Designing a minibinder against Caenorhabditis elegans EPAC-1

How does a small protein cover exposed leucines while satisfying the charged side chains and backbone groups around them? Burying nonpolar surface is favorable, but polar groups that lose their water need new partners. This is the problem posed by a largely helical site on Rap guanine nucleotide exchange factor 1 (epac-1) from Caenorhabditis elegans.

Target sequence: CGYSVMAGKAEKILEYVLETRIDALGDDISELDVFVEDFILTHDAFMPDNTVCNFLKSYYFRTPYRATRDSITDSCTEEVRCKRRVVQFVYVWCSLLRVNFFLNPVTNSFVEELFCHVIDDRKRLGGMEDILTRIGSIR

Starting minibinder, 100 residues: DPFKLLRKARQYLSEGQHDRALDVLEKALSIDPDDPWVWYFMGWVYRKMGDLEKAAEHFERAVELAPDDELYLKFLARVYEELGRKEEAEKLYERARELE

The predicted pose of the binder on its target:
């Protein structure tokens, strides 16, 4: 149905936000970005919170599927980058929604789940320290 | 239920129905007129509509209610820049930076 087509477009928009807008903020994710603001503040009508969280979880656990001979060592870096993008997005998400983010049981549960994943991944992946600090500050 | 009102307002915004979103947000303010988040969100809606003066008014109220909130200071500063009030914007950005 038309709803399935809209869901596919919403996922591509969120992927764009993660890979372009969130990356562009870099370490200074406290800066305002109008595109990220538009998505976060209006997404509920076309991409419900649970759908956003499911996509973010899927993206968080991505492994590089375009690995080449030249990029084998980059696969671990790209895995951590995906995790960083998700945590940075969630940081901005809760910053814009404030208490409304935490009073929503879907998004509140997601932060706790994500925190546990970051702790587990820190045991096997280097470069997770900034990510752990960021997700811990959301709580 | 303010969360239902918030969700309805966001739905109207995604559909381009800014006036209806503002009507719902006014209802949320009738429940809690001192909620700085609702004032800031209404400011954000007015900015999307191009009504920068109304946006500033609502962001100013949010800052009045939460004067040590760096995010609200940044939203107000940005709208002051868009209004050409650059010195006022810079003072607010400096305040926000001091709070980080």
């Amino acid at each position: 149905c038309g709803y399935s087509v809209m869901a596919g477009k919403a996922e591509k928009i969120l992927e764009y936000v993660l890979e372009t807008r969130i990356d562009a903020l870099g370490d200074d994710i406290s800066e305002l970005d109008v595109f990220v603001e538009d998505f976060i503040l209006t997404h509920d009508a076309f991409m419900p919170d649970n759908t956003v969280c499911n996509f973010l979880k899927s993206y968080y656990f991505r492994t590089p599927y375009r690995a080449t001979r030249d990029s084998i060592t980059d696969s671990c870096t790209e895995e951590v980058r995906c995790k960083r993008r998700v945590v940075q997005f969630v940081y901005v998400w809760c910053s814009l929604l404030r208490v409304n983010f935490f009073l929503n049981p879907v998004t509140n549960s997601f932060v706790e789940e994500l925190f546990c994943h970051v702790i587990d991944d820190r045991k096997r992946l280097g470069g997770m320290e900034d990510i752990l600090t960021r997700i811990g500050s959301i709580r | 239920d303010p969360f239902k009102l918030l969700r309805k307002a966001r739905q109207y915004l995604s559909e381009g129905q800014h006036d209806r979103a503002l009507d719902v947000l006014e209802k949320a303010l009738s429940i809690d007129p001192d909620d700085p988040w609702v004032w800031y969100f209404m400011g954000w809606v007015y900015r999307k509509m191009g009504d920068l003066e109304k946006a500033a008014e609502h962001f100013e109220r949010a800052v009045e209610l939460a004067p040590d909130d760096e995010l609200y200071l940044k939203f107000l500063a940005r709208v002051y820049e868009e209004l050409g009030r650059k010195e006022e914007a810079e003072k607010l950005y400096e305040r926000a930076r001091e709070l980080e």

Every structure and binding effect described here is computed, and none is measured.

At the start, binder helix 3 presents W37, Y40, F41, W44 and K48 to the target's E37, D38, L41, T42 and L96 to R98. From binder helix 5, F75 and R78 reach target L32 and E37, while R10 and S14 of helix 1 meet the target around I40 to T42. Each step mutates the template, meaning the best design so far.

Step 1 combines Q11R in helix 1 with W37Y in helix 3, and predicted affinity decreases sharply. In the template, binder Q11 only grazes target A45, while W37 hydrogen-bonds to the target's L96 backbone and rests against L97 and R98. The variant cannot be placed reliably, so its contacts explain nothing.

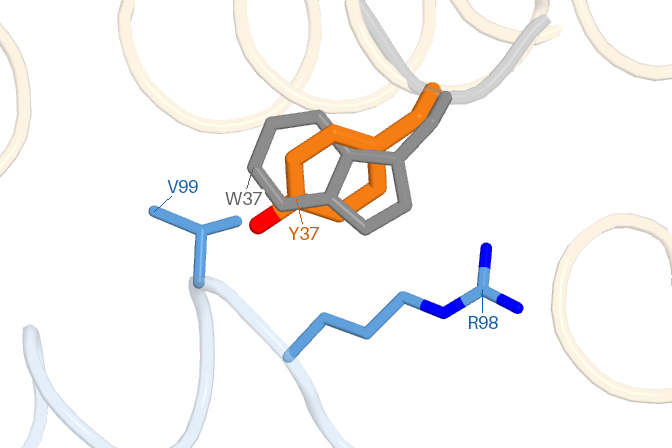
W37Y near target R98 and V99, with the old binder overlaid on the new pose, the old side chain gray, the new one orange and target residues blue. Dashes in these pictures mark polar contacts in a single prediction; the text counts only contacts that most of the models share.

Step 2 pairs W37Y with F75W in helix 5 and underperforms badly in silico. Binder F75 normally lies against target L32, E37 and L96. An indole may be too bulky there, but the pose is again too uncertain to tell.

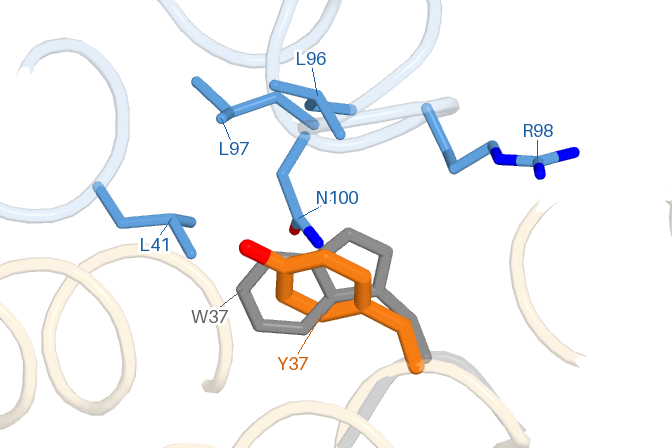
W37Y beside target L41, L96, L97, R98 and N100.

In step 3, W37Y with F41L is predicted to be strongly deleterious. The second mutation removes a binder ring that touches target L41, and no dependable pose emerges. W37Y is shared by all three variants so far, but none isolates it.

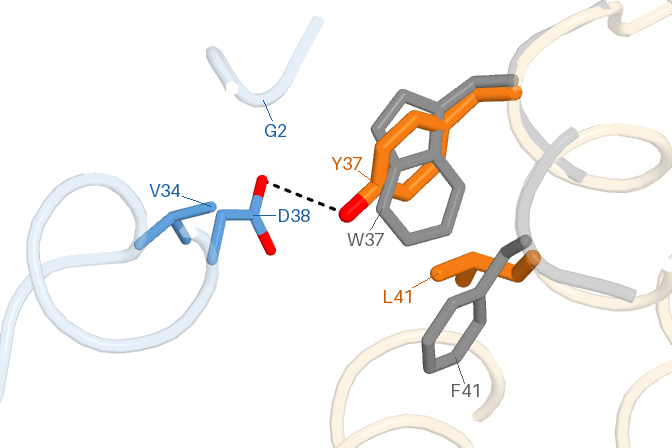
W37Y and F41L with target G2, V34 and D38, the old binder overlaid on the new pose.

Step 4 makes W44Y alone, and predicted affinity increases. The tryptophan hydrogen-bonds to target E37, whereas the tyrosine bonds to D38 and still touches E37 and L41. Binder Y40 shifts from the target's L96 backbone to E37 and L41, and binder L13 reaches target T42. Giving both acids a hydroxyl partner may explain the gain. This variant becomes the template.

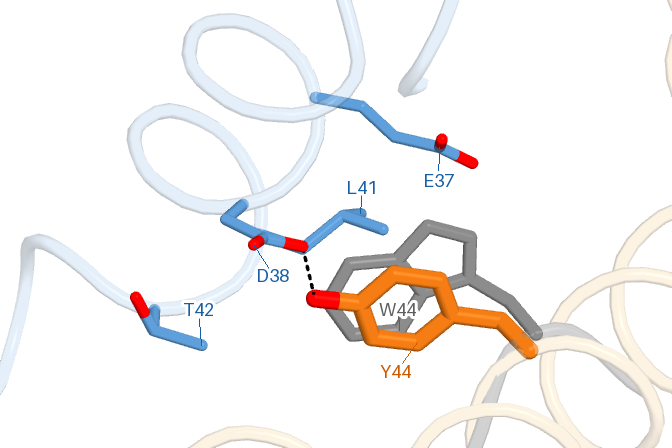
W44Y among target E37, D38, L41 and T42.

Step 5 tests W37Y by itself, and it underperforms in silico. The tyrosine keeps the same contacts with target L96, L97 and R98. However, binder Y40 loses target E37 and L41, and binder Y44 leaves target E37, so the cost may be indirect and particular to this template.

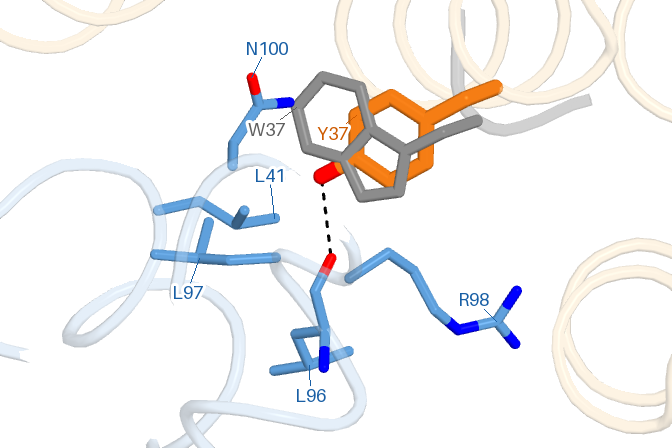
W37Y with target L41, L96, L97, R98 and N100.

Step 6 joins W37Y, the reversion Y44W and E70S in helix 5, and is predicted to be neutral. Binder Y37 bonds to the backbone of target L96 and L97, W44 reaches target L96, and Y40 returns to the L96 backbone. Serine removes a negative charge near target D28 but finds no lasting partner. Gains and losses may cancel.

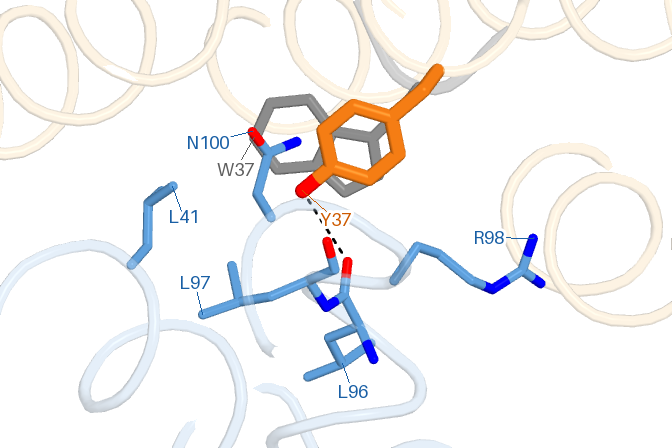
W37Y facing target L41, L96, L97, R98 and N100.

With W37Y, F41W and Y44W in step 7, predicted affinity decreases greatly. Binder W41 adds contact with target L97, but W44 does not reach target E37, and Y37 trades its bond to target L96 for L97 and N100. Comparison with step 6 suggests that the larger ring at 41 displaces its neighbors.

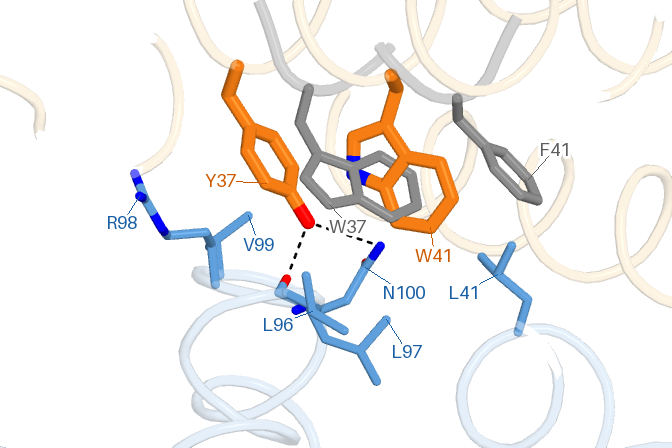
W37Y and F41W with target L41 and L96 through N100.

Step 8 combines W37Y, Y44W and K48R, and slightly outperforms the template in silico. Binder Y37 and W44 make the contacts seen in step 6, and R48 preserves the lysine's salt bridge to target D38. Arginine's broad, flat charged group suits a carboxylate, though its share of the gain is not isolated. All three mutations are carried forward.

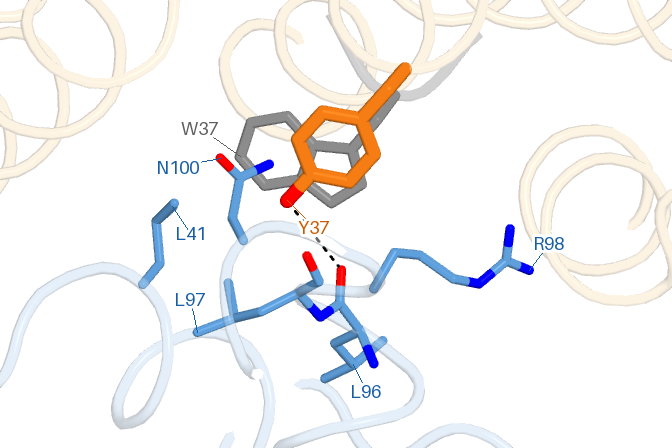
W37Y alongside target L41, L96, L97, R98 and N100.

Step 9, R48K with F75L, is predicted to be highly deleterious. The salt bridge to target D38 survives, but binder L75 touches only target L32, giving up E37 and L96. Binder Y37 and Y40 also lose bonds to the target backbone. Leucine is probably too small to span the surface that phenylalanine covers.

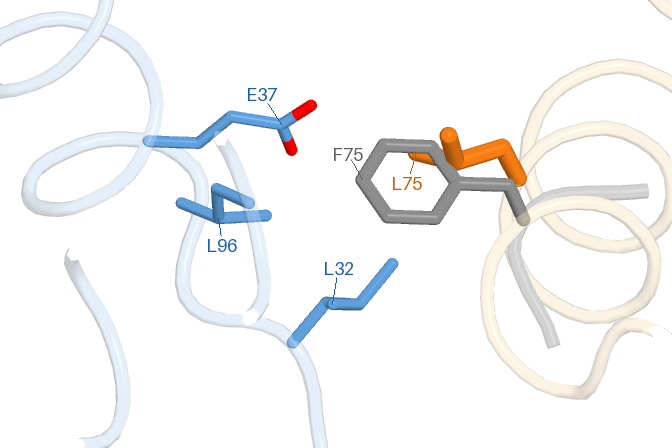
F75L with target L32, E37 and L96.

Step 10 introduces Y37F, and predicted affinity increases slightly. Removing the hydroxyl removes hydrogen bonds to the backbone of target L96 and L97, yet the ring still lies against L97 and R98. Those bonds may barely repay the cost of stripping water from the hydroxyl. F37 enters the template.

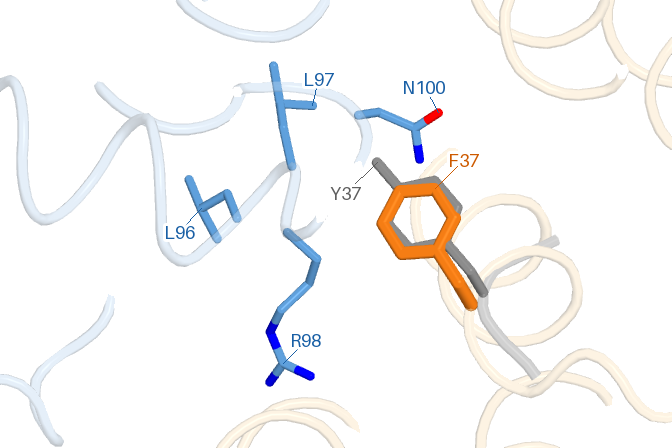
Y37F beside target L96, L97, R98 and N100.

Step 11 brings L13M in helix 1 together with F37Y and R48K, and underperforms by a wide margin in silico. Binder L13 touches target L41, whereas methionine merely brushes T42. Binder Y37 bonds to the target's L96 backbone while Y40 loses that bond, and K48 still pairs with target D38. Methionine is a plausible cause, but it is not tested alone.

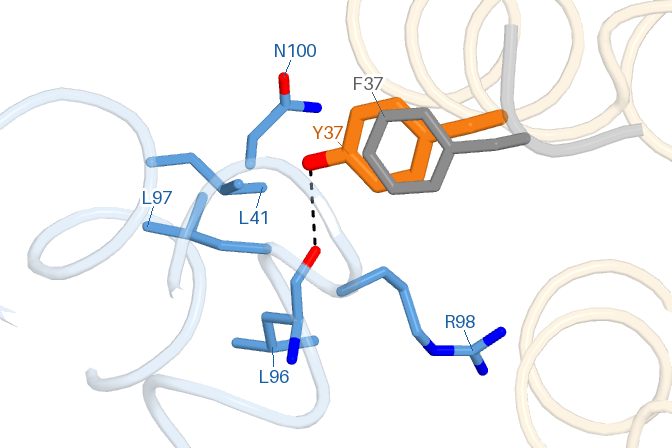
F37Y near target L41, L96, L97, R98 and N100.

R10L, in step 12, is predicted to be neutral. The arginine's hydrogen bonds to target H43 and the I40 backbone give way to leucine resting on L41, and binder W44 gains a bond to target E37. Nonpolar contact can apparently substitute for polar contact here. The template keeps R10.

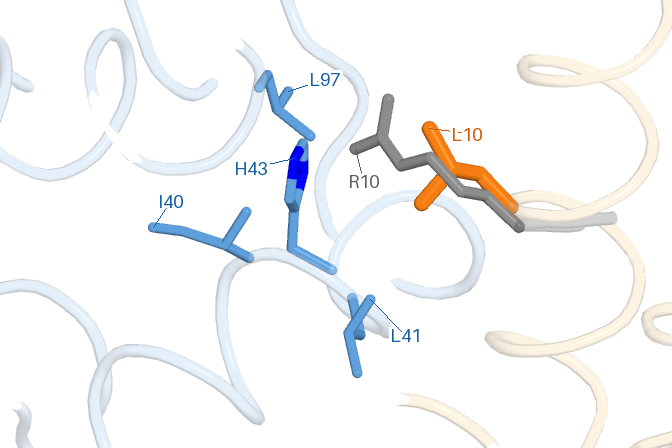
R10L with target I40, L41, H43 and L97.

Step 13 makes Q11K, F37Y and R48K, leaving predicted affinity essentially unchanged. Binder position 11 goes from no stable contact to skimming target D44, and Y37 restores bonds to the target's L96 and L97 backbone. Binder K48 lies along target D38 and L41 without a salt bridge. The same reversions appear in step 11, which strengthens the suspicion of L13M. This sequence differs from that of step 1 only by lysine for arginine at 11, and the contacts do not explain their very different outcomes.

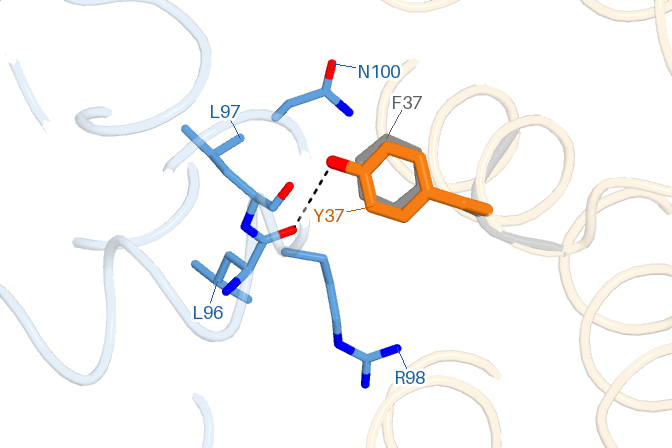
F37Y next to target L96, L97, R98 and N100.

Step 14 pairs Y40W in helix 3 with E94R in helix 6 and is predicted to be beneficial. Where tyrosine bonds to the target's L96 backbone, the broader indole covers both L41 and L96. Binder W44 leaves target L96, bonds to E37 and touches D38. Binder position 94 has no steady contact before or after, so covering the leucines is the likelier cause. Both mutations join the template.

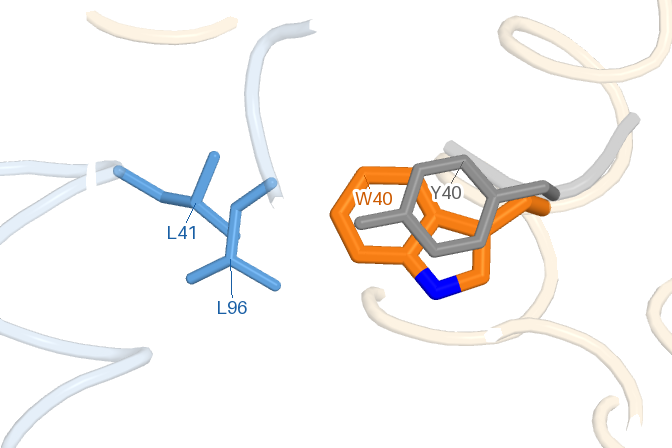
Y40W with target L41 and L96.

In step 15, F37W, R48K and R94E perform about as well as the template in silico. Binder W37 keeps the ring contacts with target L97 and R98 and adds a bond to the L96 backbone, K48 maintains the bridge to target D38, and E94 has no partner. The template stands, but the comparison is instructive: this variant is the starting design plus Y40W, so that mutation alone reproduces roughly the whole predicted gain.

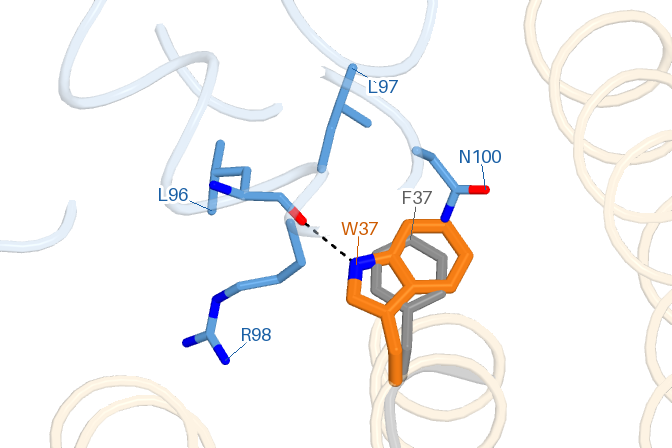
F37W beside target L96, L97, R98 and N100.

Step 16 combines R10T with R78M in helix 5, and predicted affinity decreases steeply. In the template, R10 bonds to the backbone of target I40 and L41, while R78 touches target L32 and forms a salt bridge with E37. The variant is modelled in a different pose, with T10 at target C116 and I119 and M78 at target S137. Since R10L is tolerated, losing R78 may matter more, although threonine could also be responsible.

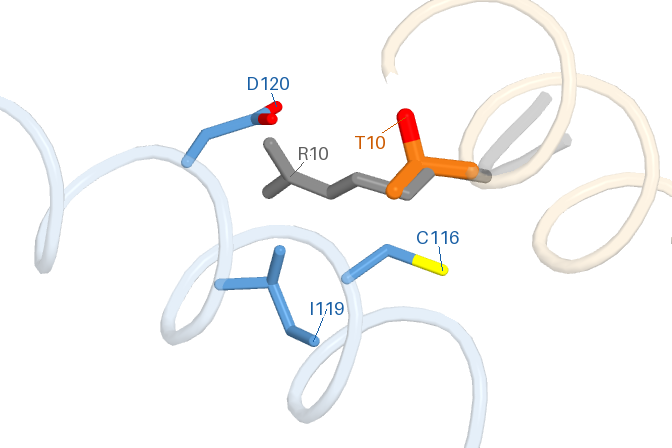
R10T with target C116, I119 and D120, the old binder overlaid on the new pose.

Step 17 makes W40Y, R48K and R94E, a set predicted to be deleterious. Binder Y40 exchanges coverage of target L41 and L96 for the old backbone bond, and W44 loses its bond to target E37, although K48 still pairs with target D38. R48K and R94E are tolerated in step 15, which again points to position 40.

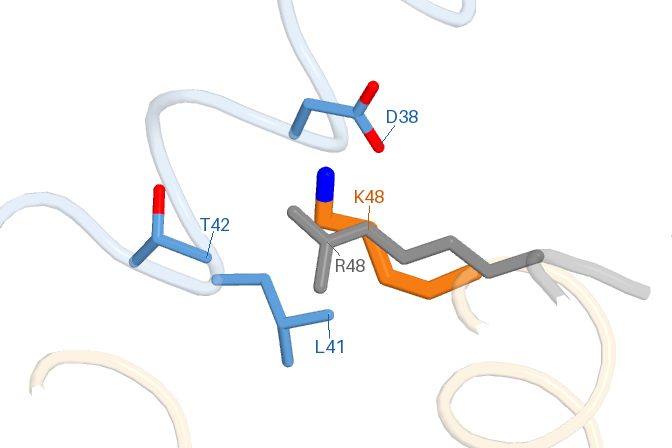
R48K with target D38, L41 and T42.

The best design overall comes from step 14 and carries W37F, Y40W, K48R and E94R relative to the start. It far outperforms the starting design in silico, and its interface is predicted with confidence.

Final sequence: DPFKLLRKARQYLSEGQHDRALDVLEKALSIDPDDPFVWWFMGWVYRRMGDLEKAAEHFERAVELAPDDELYLKFLARVYEELGRKEEAEKLYRRARELE

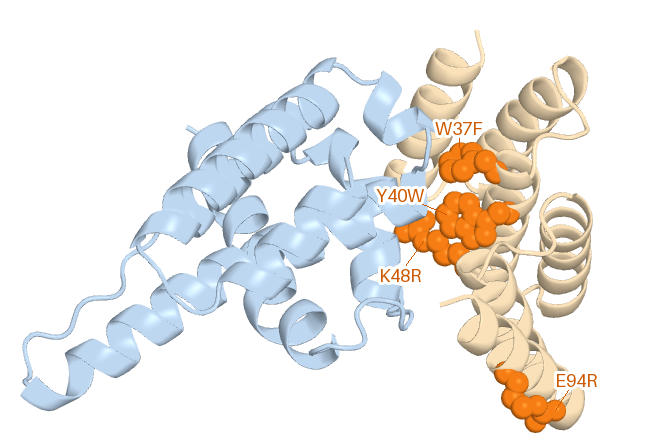
The whole final complex, with the target pale blue, the binder pale orange and side chains that differ from the start as orange spheres.

For this target, the predictions favor an aromatic face on binder helix 3, above all a tryptophan at 40 spanning target L41 and L96. Position 44 suits an aromatic hydrogen-bond donor for target E37 or D38. Position 37 suits a ring against target L97 and R98, with the best choice depending on its neighbors. Around this core, the favored designs match charges: lysine or arginine at 48 for target D38, R78 for target E37, and D69 for target R98.

The predictions also favor keeping the binder's F41, F75 and L13. They argue against enlarging or shrinking those phenylalanines, placing methionine at 13, or removing R10 and R78 together, although each of these warnings rests on combined mutations.